# Designing a minibinder against a Streptomyces anti-sigma factor antagonist

Target, the anti-sigma factor antagonist: MPDRDLTVTLRPHPAGPFLLEVSGELDHHTADRMREALNELPRDRGTAVVIDLSGLVYCDSSGITVLITAYHLTQSLGGSLALAGLDDDIMRVFGIVGLDQIFAFYDSVEEAVAALSG

Starting minibinder, 66 residues: NSFEDDLYSIKNPRLRELLIRYHKVLAKALKEQREKGKAYFAKEELKEIRELLSEILEVMEEEAKQ

In silico complex, binder last:
Amino acid sequence: MPDRDLTVTLRPHPAGPFLLEVSGELDHHTADRMREALNELPRDRGTAVVIDLSGLVYCDSSGITVLITAYHLTQSLGGSLALAGLDDDIMRVFGIVGLDQIFAFYDSVEEAVAALSG
Amino acid sequence: NSFEDDLYSIKNPRLRELLIRYHKVLAKALKEQREKGKAYFAKEELKEIRELLSEILEVMEEEAKQ
């Protein structure tokens, strides 16, 4: 079976939001790693999260679904979520399927952080 | 299955049902897009995907305000 790999790292950003850094393939084989990282997210009221997707090279329907559950989590905390650094091809698919109704997209982590801090 | 495990944390049954439907339609559409080329999406499937996503967002917003 082909080996699919995903790295998810959670760290605080000095400006306040948490950074969830994602690299690799986000699909039905790896979505549980994303879910596990989200479970480690601080549950403080108003928690702001930037998901850095600059290392994401593949995303299927399971990946999109887990991103929607991340949005739902931040909404339940009264917080906010932004997606940063998506590859143009993946961004085009996300736009076609309407994910701009849910997510705020930014070209870079720093732009996303500025948006959630202001 | 692993998809239902991903939805385990969703306690709202209406939201869970919508996410299951969304996932099924989206999975089919993305598979067809891969088989027929990067730009292909059937118009009827795309309409359903976008409508389900709109309903999901509405339910999440209602949940947050109640």
């Amino acid at each position: 079976m082909p080996d699919r790999d995903l790295t998810v790292t959670l760290r605080p950003h000095p400006a306040g939001p948490f950074l969830l850094e994602v690299s690799g393939e986000l699909d039905h084989h790896t979505a549980d790693r994303m879910r596990e990282a989200l479970n480690e997210l601080p549950r403080d009221r108003g928690t702001a999260v930037v998901i850095d997707l600059s290392g994401l090279v593949y995303c299927d329907s399971s990946g999109i679904t887990v991103l929607i559950t991340a949005y739902h989590l931040t909404q339940s905390l009264g917080g906010s979520l932004a997606l940063a650094g998506l590859d143009d091809d993946i961004m085009r698919v996300f736009g076609i399927v309407g994910l701009d109704q849910i997510f705020a997209f930014y070209d870079s982590v720093e732009e996303a952080v500025a948006a959630l801090s202001g | 299955n692993s998809f239902e495990d991903d939805l385990y944390s969703i306690k709202n049954p209406r939201l869970r049902e919508l996410l299951i439907r969304y996932h099924k339609v989206l999975a089919k559409a993305l598979k067809e897009q891969r088989e027929k080329g990067k730009a292909y999406f059937a118009k009827e499937e795309l309409k359903e995907i976008r409508e389900l996503l709109s309903e999901i967002l509405e339910v999440m917003e209602e949940e947050a305000k109640q």

The site is mostly helical. One stretch of the target runs from Tyr58 to His72, mixing polar side chains with the nonpolar Ile64 and Ile68. Another, from Arg92 to Ile102, includes a hydrophobic patch at Ile96 and Val97. Target Arg35 meets the first of the binder's three helices.

All structures and effects on binding are computed, and none has been tested experimentally. Each trial modifies the template, meaning the best design so far. Residues below belong to the binder unless marked as the target's.

## Trial 1

Relative to the template, Asp5→Gln, Phe41→Ile and Met60→Lys make the predicted interaction much weaker. Loop residue Phe41 covers target Ile96 and Val97, which the smaller isoleucine hardly reaches. In helix 3, Lys60 loses methionine's packing against target Tyr71 and His72. Either loss could matter, while position 5 makes no lasting contact.

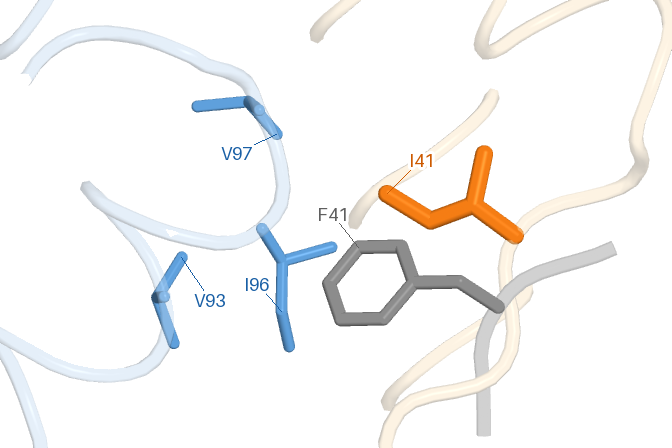
Phe41→Ile beside target Ile96 and Val97, with the old side chain gray, the new one orange and target residues blue. Here and below, any dashes link polar atoms that lie close in one sampled model; only those that persist from model to model count as bonds in the text.

## Trial 2

The predicted change in binding for Asp5→Leu and Leu19→Tyr is a large decrease. Tyr19 gains packing against target Thr65 and Ile68, but its helix 2 neighbors Tyr22 and His23 lose contacts, and Asp6 loses its salt bridge to target Arg35. The larger ring may disturb the surrounding fit.

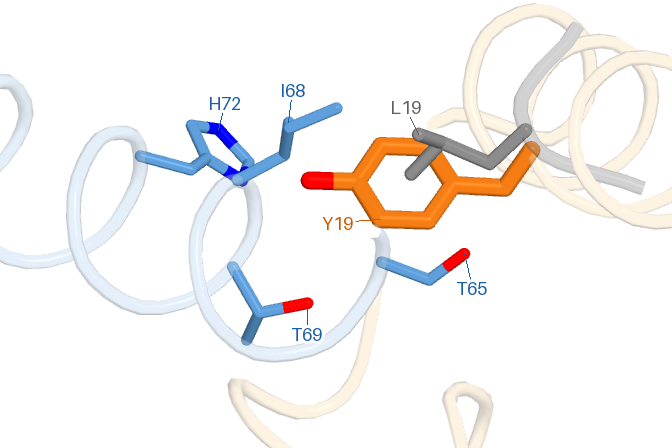
Leu19→Tyr near target Thr65 and Ile68.

## Trial 3

Phe3→His, Leu26→Thr and Leu30→Tyr are predicted to make a poorer binder. Tyr30 adds a hydrogen bond to the backbone of target Cys59. However, the shorter, polar Thr26 gives up target Ile64 and Val97, and His3 leaves target Thr65. The lost packing plausibly outweighs the gains.

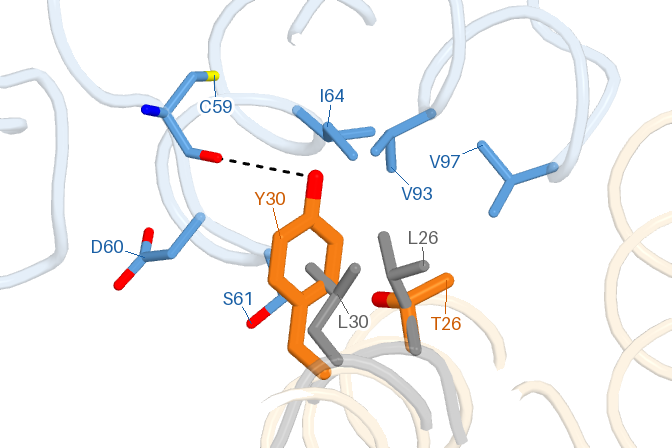
Leu30→Tyr and Leu26→Thr with target Cys59, Ser61, Ile64 and Val97.

## Trial 4

When Asp6→Tyr and Ala27→Gly enter the template, modeled binding is essentially unchanged. In helix 1, position 6 trades its salt bridge for packing against target Arg35 and Thr69, perhaps an even exchange. Position 27 only grazes target Ser61 either way. Neither replacement is kept.

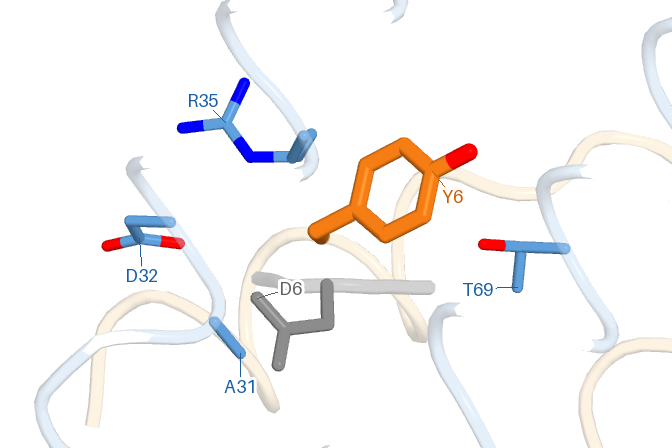
Asp6→Tyr beside target Arg35 and Thr69.

## Trial 5

Arg34→Lys, Leu46→Val and Met60→Lys make the computed interaction much weaker. Lys34 keeps the charge but drops the hydrogen bond to target Tyr58. Val46, one carbon shorter than leucine, largely withdraws from target Ile96 and Val97, and Lys60 again misses target Tyr71 and His72. These losses cannot be weighed separately.

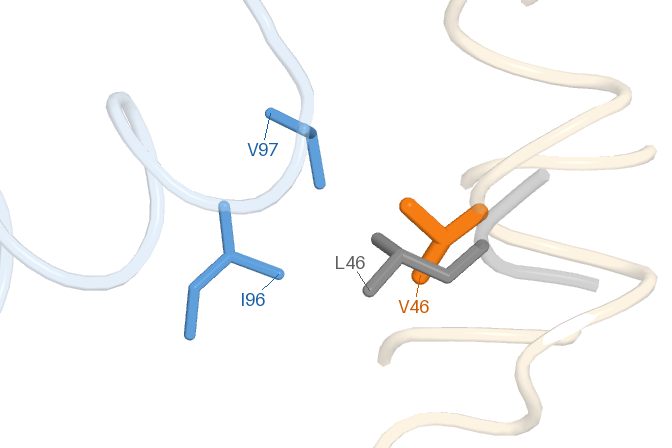
Leu46→Val with target Ile96 and Val97.

## Trial 6

For Phe3→Val and Ser9→Gly, the predicted change in binding is negligible. Val3 loses the ring's contact with target Thr65, and Gly9 only brushes target His72. Phe3 thus seems dispensable, although new contacts from Tyr8 and Ile10 may compensate. The template stays.

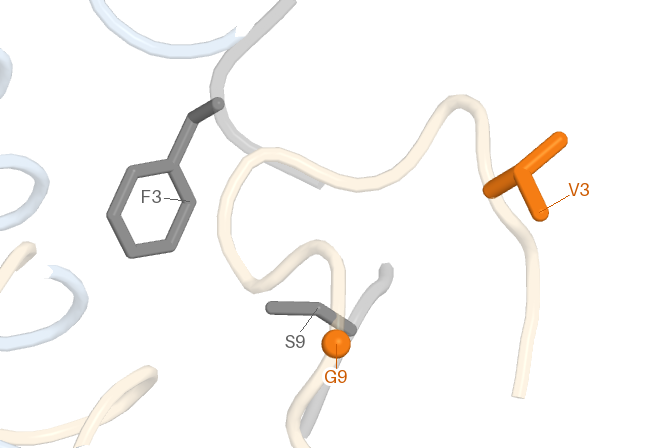
Phe3→Val and Ser9→Gly, with the old binder overlaid on the new pose.

## Trial 7

Asp5→Tyr, Tyr22→Met and Ser54→Leu are expected to give a poorer binder. Tyr5 reaches target Arg35 and Leu54 settles against target Gln101, but Met22 does not reproduce tyrosine's packing against target Ile64 and Ile68. A broad, rigid ring may cover these branched side chains better than flexible methionine.

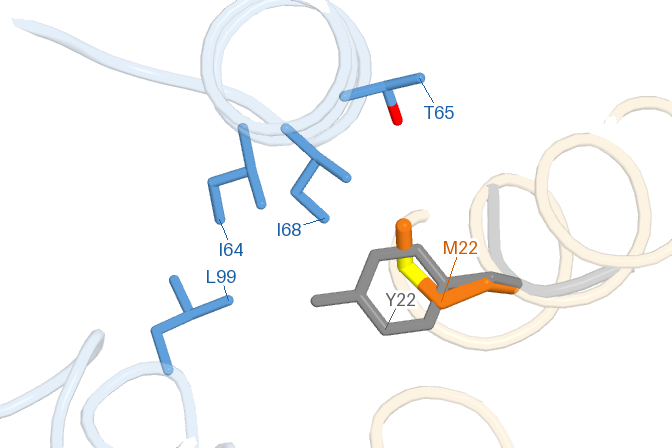
Tyr22→Met near target Ile64, Thr65 and Ile68.

## Trial 8

With Leu7→Asn, Leu15→His and Leu46→Ile, predicted binding is weakened. Asn7 hydrogen-bonds to target Asn39, and His15 still meets target His72. Ile46 keeps target Ile96 but loses Val97, as does Phe41. Branching nearer the backbone may suit this patch less well, though the replacement is not tested alone.

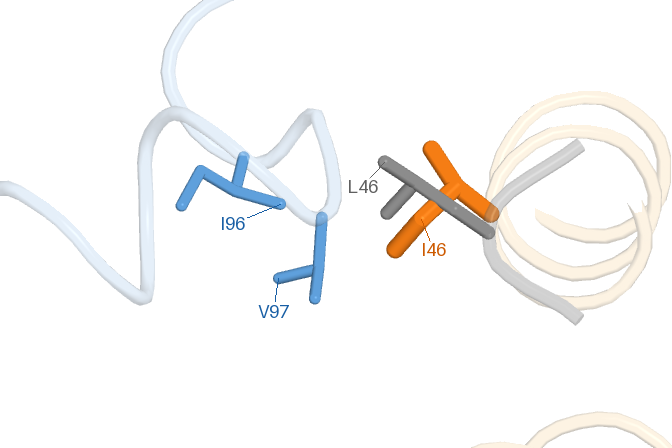
Leu46→Ile beside target Ile96 and Val97.

## Trial 9

Asp5→Trp, Phe41→Asn and Glu63→Thr make the modeled interaction much weaker. Small, polar Asn41 abandons target Ile96 and Val97, Thr63 loses the hydrogen bond to target His72, and Trp5 finds no partner. Together with trial 1, this suggests that position 41 needs a large hydrophobic group.

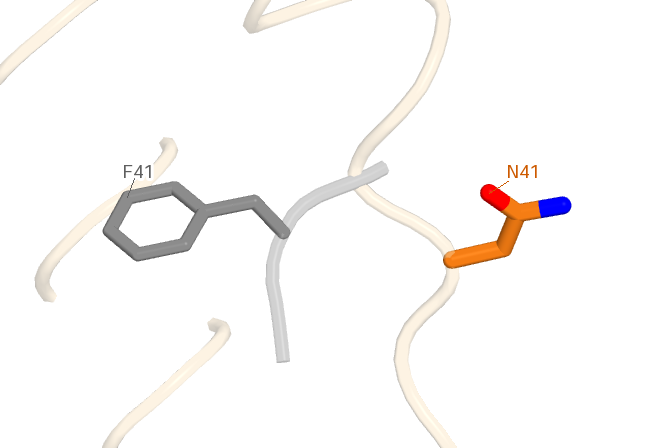
Phe41→Asn, with the old binder superimposed on the new pose.

## Trial 10

The computed effect of Leu30→Thr and Arg50→Asn is a large decrease in binding. The variant cannot be placed reliably, so its contacts are unknown. In the template, Leu30 rests against target Asp60 and Ser61, while Arg50 hydrogen-bonds to the backbone of target Gly95 and Ile96, a reach that asparagine probably cannot match.

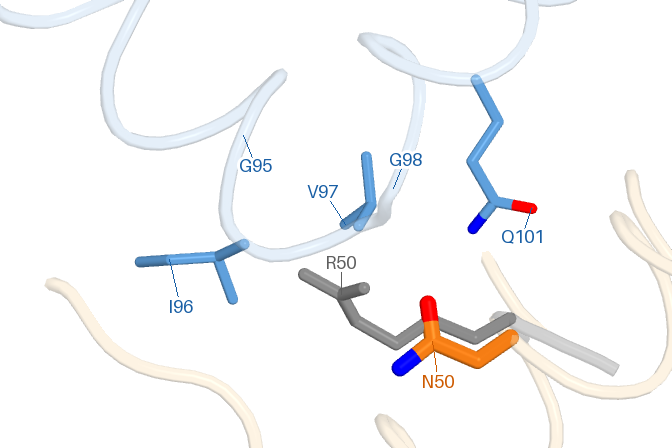
Arg50→Asn with target Gly95, Ile96 and Gly98.

## Trial 11

Asp6→Leu, Tyr22→Phe and Gln33→Met are predicted to make a better binder. Leu6 exchanges the salt bridge for packing against target Arg35, Val66 and Thr69. Phe22 retains target Ile64 and Ile68 and adds target Val97, so a ring without the hydroxyl may suit this nonpolar surface. Met33 has no stable contact. Their individual shares are unknown, and all three join the template.

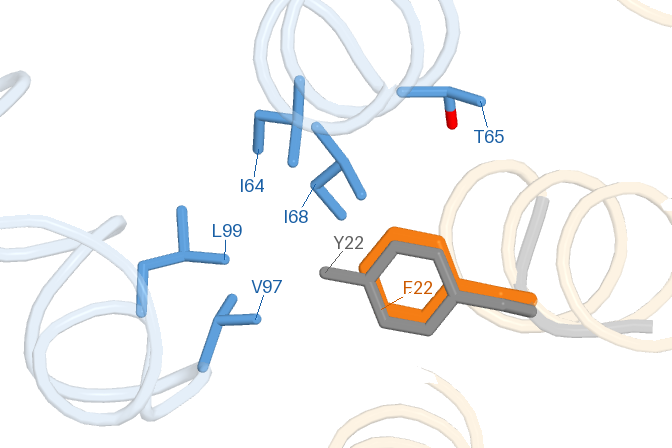
Tyr22→Phe among target Ile64, Ile68 and Val97.

## Trial 12

When Ala27→Gly and Tyr40→Thr are introduced, predicted binding improves. Their own contacts explain little, as Gly27 only skims target Ser61 and Thr40 target Ile96. Elsewhere, backbone-mediated hydrogen bonds newly link His23, Arg34 and Arg50 to target Ser61, Cys59 and Val97, respectively. Smaller side chains may let the binder settle closer, although Gly27 brings no net gain in trial 4's combination. Both replacements are carried forward.

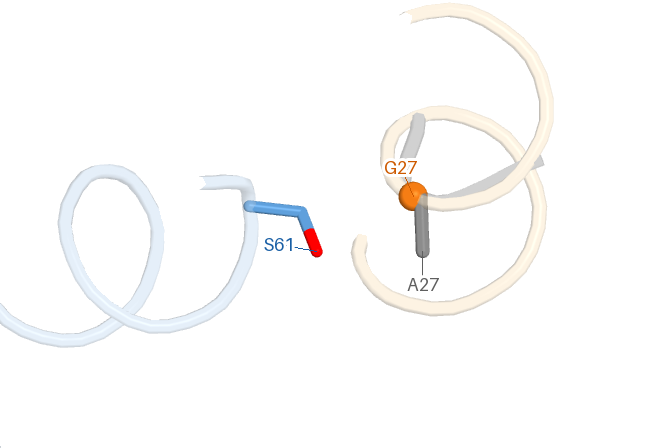
Ala27→Gly beside target Ser61.

## Trial 13

Phe3→Val, Tyr8→Lys and Ser9→Gly make the predicted interaction stronger. Val3 releases target Ser62 and Thr65, while Leu6 shifts onto target Ala31 and Ser62. Lys8 lies near target Arg35, a normally unfavorable pairing of positive charges, so the contacts offer no clear explanation. Trial 6 lacks Lys8 but also uses an earlier template, so lysine cannot take sole credit. All three enter the template.

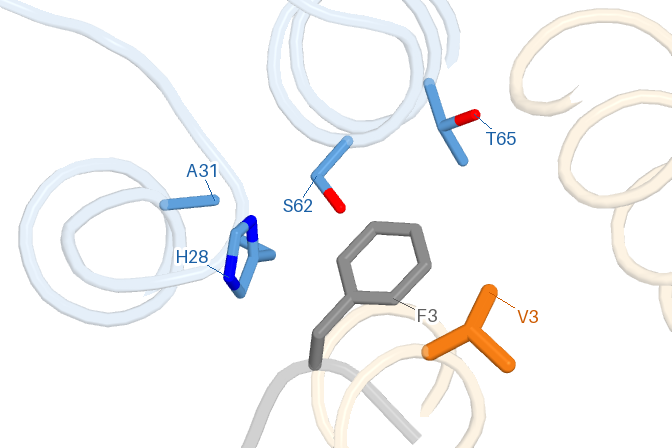
Phe3→Val with target Ser62 and Thr65.

## Trial 14

For Ile10→Val and Leu26→Lys, computed binding shows a large decrease. Lys26 loses leucine's contacts with target Ser61, Ile64 and Val97, and the shorter Val10 scarcely reaches target His72. Burying a charge is costly, and this result, like that with Thr26, is consistent with position 26 needing nonpolar bulk.

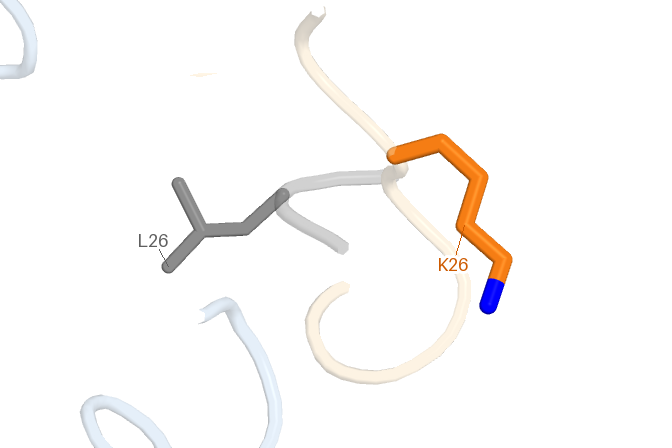
Leu26→Lys, with the old binder aligned to the new pose.

## Trial 15

Lys8→Tyr, Leu15→Asn and Glu63→Val are expected to make a much poorer binder. Tyr8 removes the like-charge pairing, but target His72 loses both Leu15's packing and Glu63's hydrogen bond, which a valine side chain cannot form. Ile10 also disengages, so uncovering this histidine is a plausible cause.

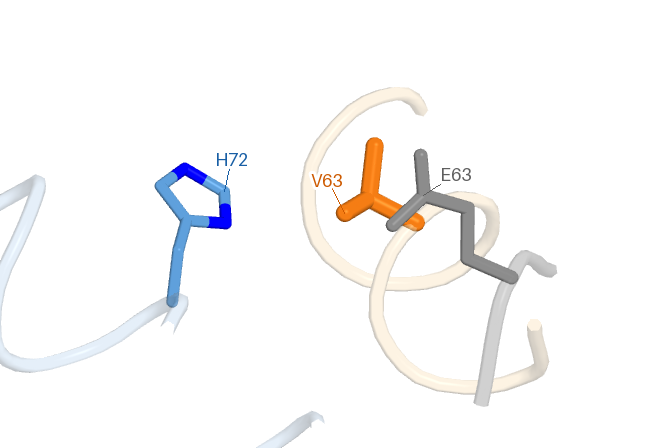
Glu63→Val near target His72.

## Trial 16

When Leu6→Ala and Leu15→Arg are introduced, modeled binding is greatly weakened. The small Ala6 touches target Arg35 instead of Ala31 and Ser62. Charged Arg15 hardly meets target His72, and Ile10 again loses it. Reduced nonpolar packing at either position may be responsible.

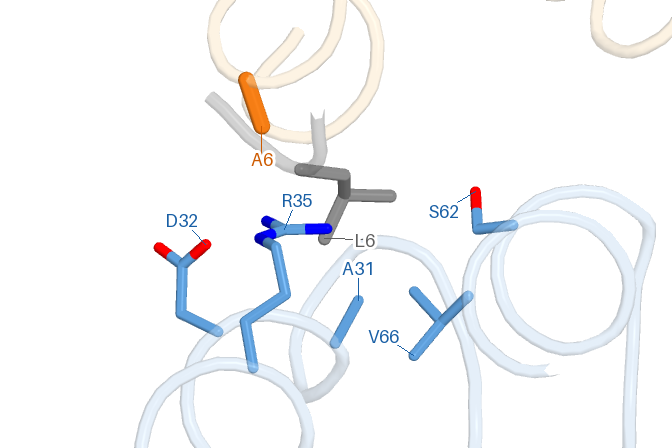
Leu6→Ala with target Ala31, Arg35 and Ser62.

## What the target wants

The best design comes from trial 13 and is predicted to bind far better than the start, with a confidently modeled interface. It carries Phe3→Val, Asp6→Leu, Tyr8→Lys, Ser9→Gly, Tyr22→Phe, Ala27→Gly, Gln33→Met and Tyr40→Thr.

Final sequence: NSVEDLLKGIKNPRLRELLIRFHKVLGKALKEMREKGKATFAKEELKEIRELLSEILEVMEEEAKQ

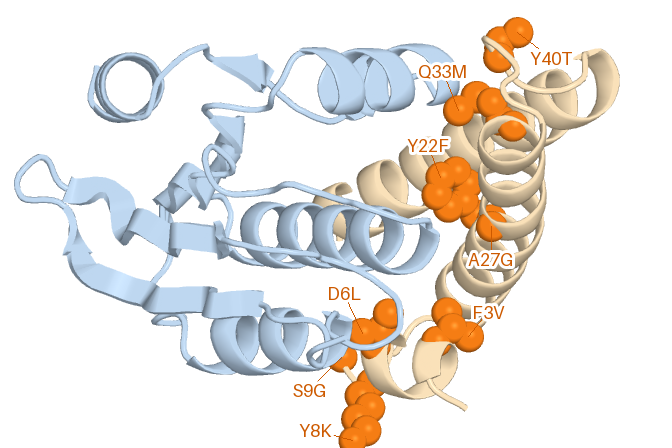
The final complex, with the target pale blue, the binder pale orange and side chains that differ from the start as orange spheres.

Because replacements come in groups, preferences at single positions are inferences. The predictions favor substantial hydrophobic side chains over target Ile64, Ile68, Ile96 and Val97: phenylalanine at 22 and 41, and leucine at 26 and 46. They also favor Leu6 and Leu30 near target residues 60–62, and Ile10, Leu15 and Met60 around target His72. Long polar side chains supply hydrogen bonds, from Arg34 to target Tyr58, Arg50 to the target backbone at 95–97, and Glu63 to target His72.

Small residues are accommodated at 3, 9, 27 and 40. The predictions argue against shortening or charging the central hydrophobic residues, uncovering target His72, or adding bulk that gains one contact at the expense of its neighbors.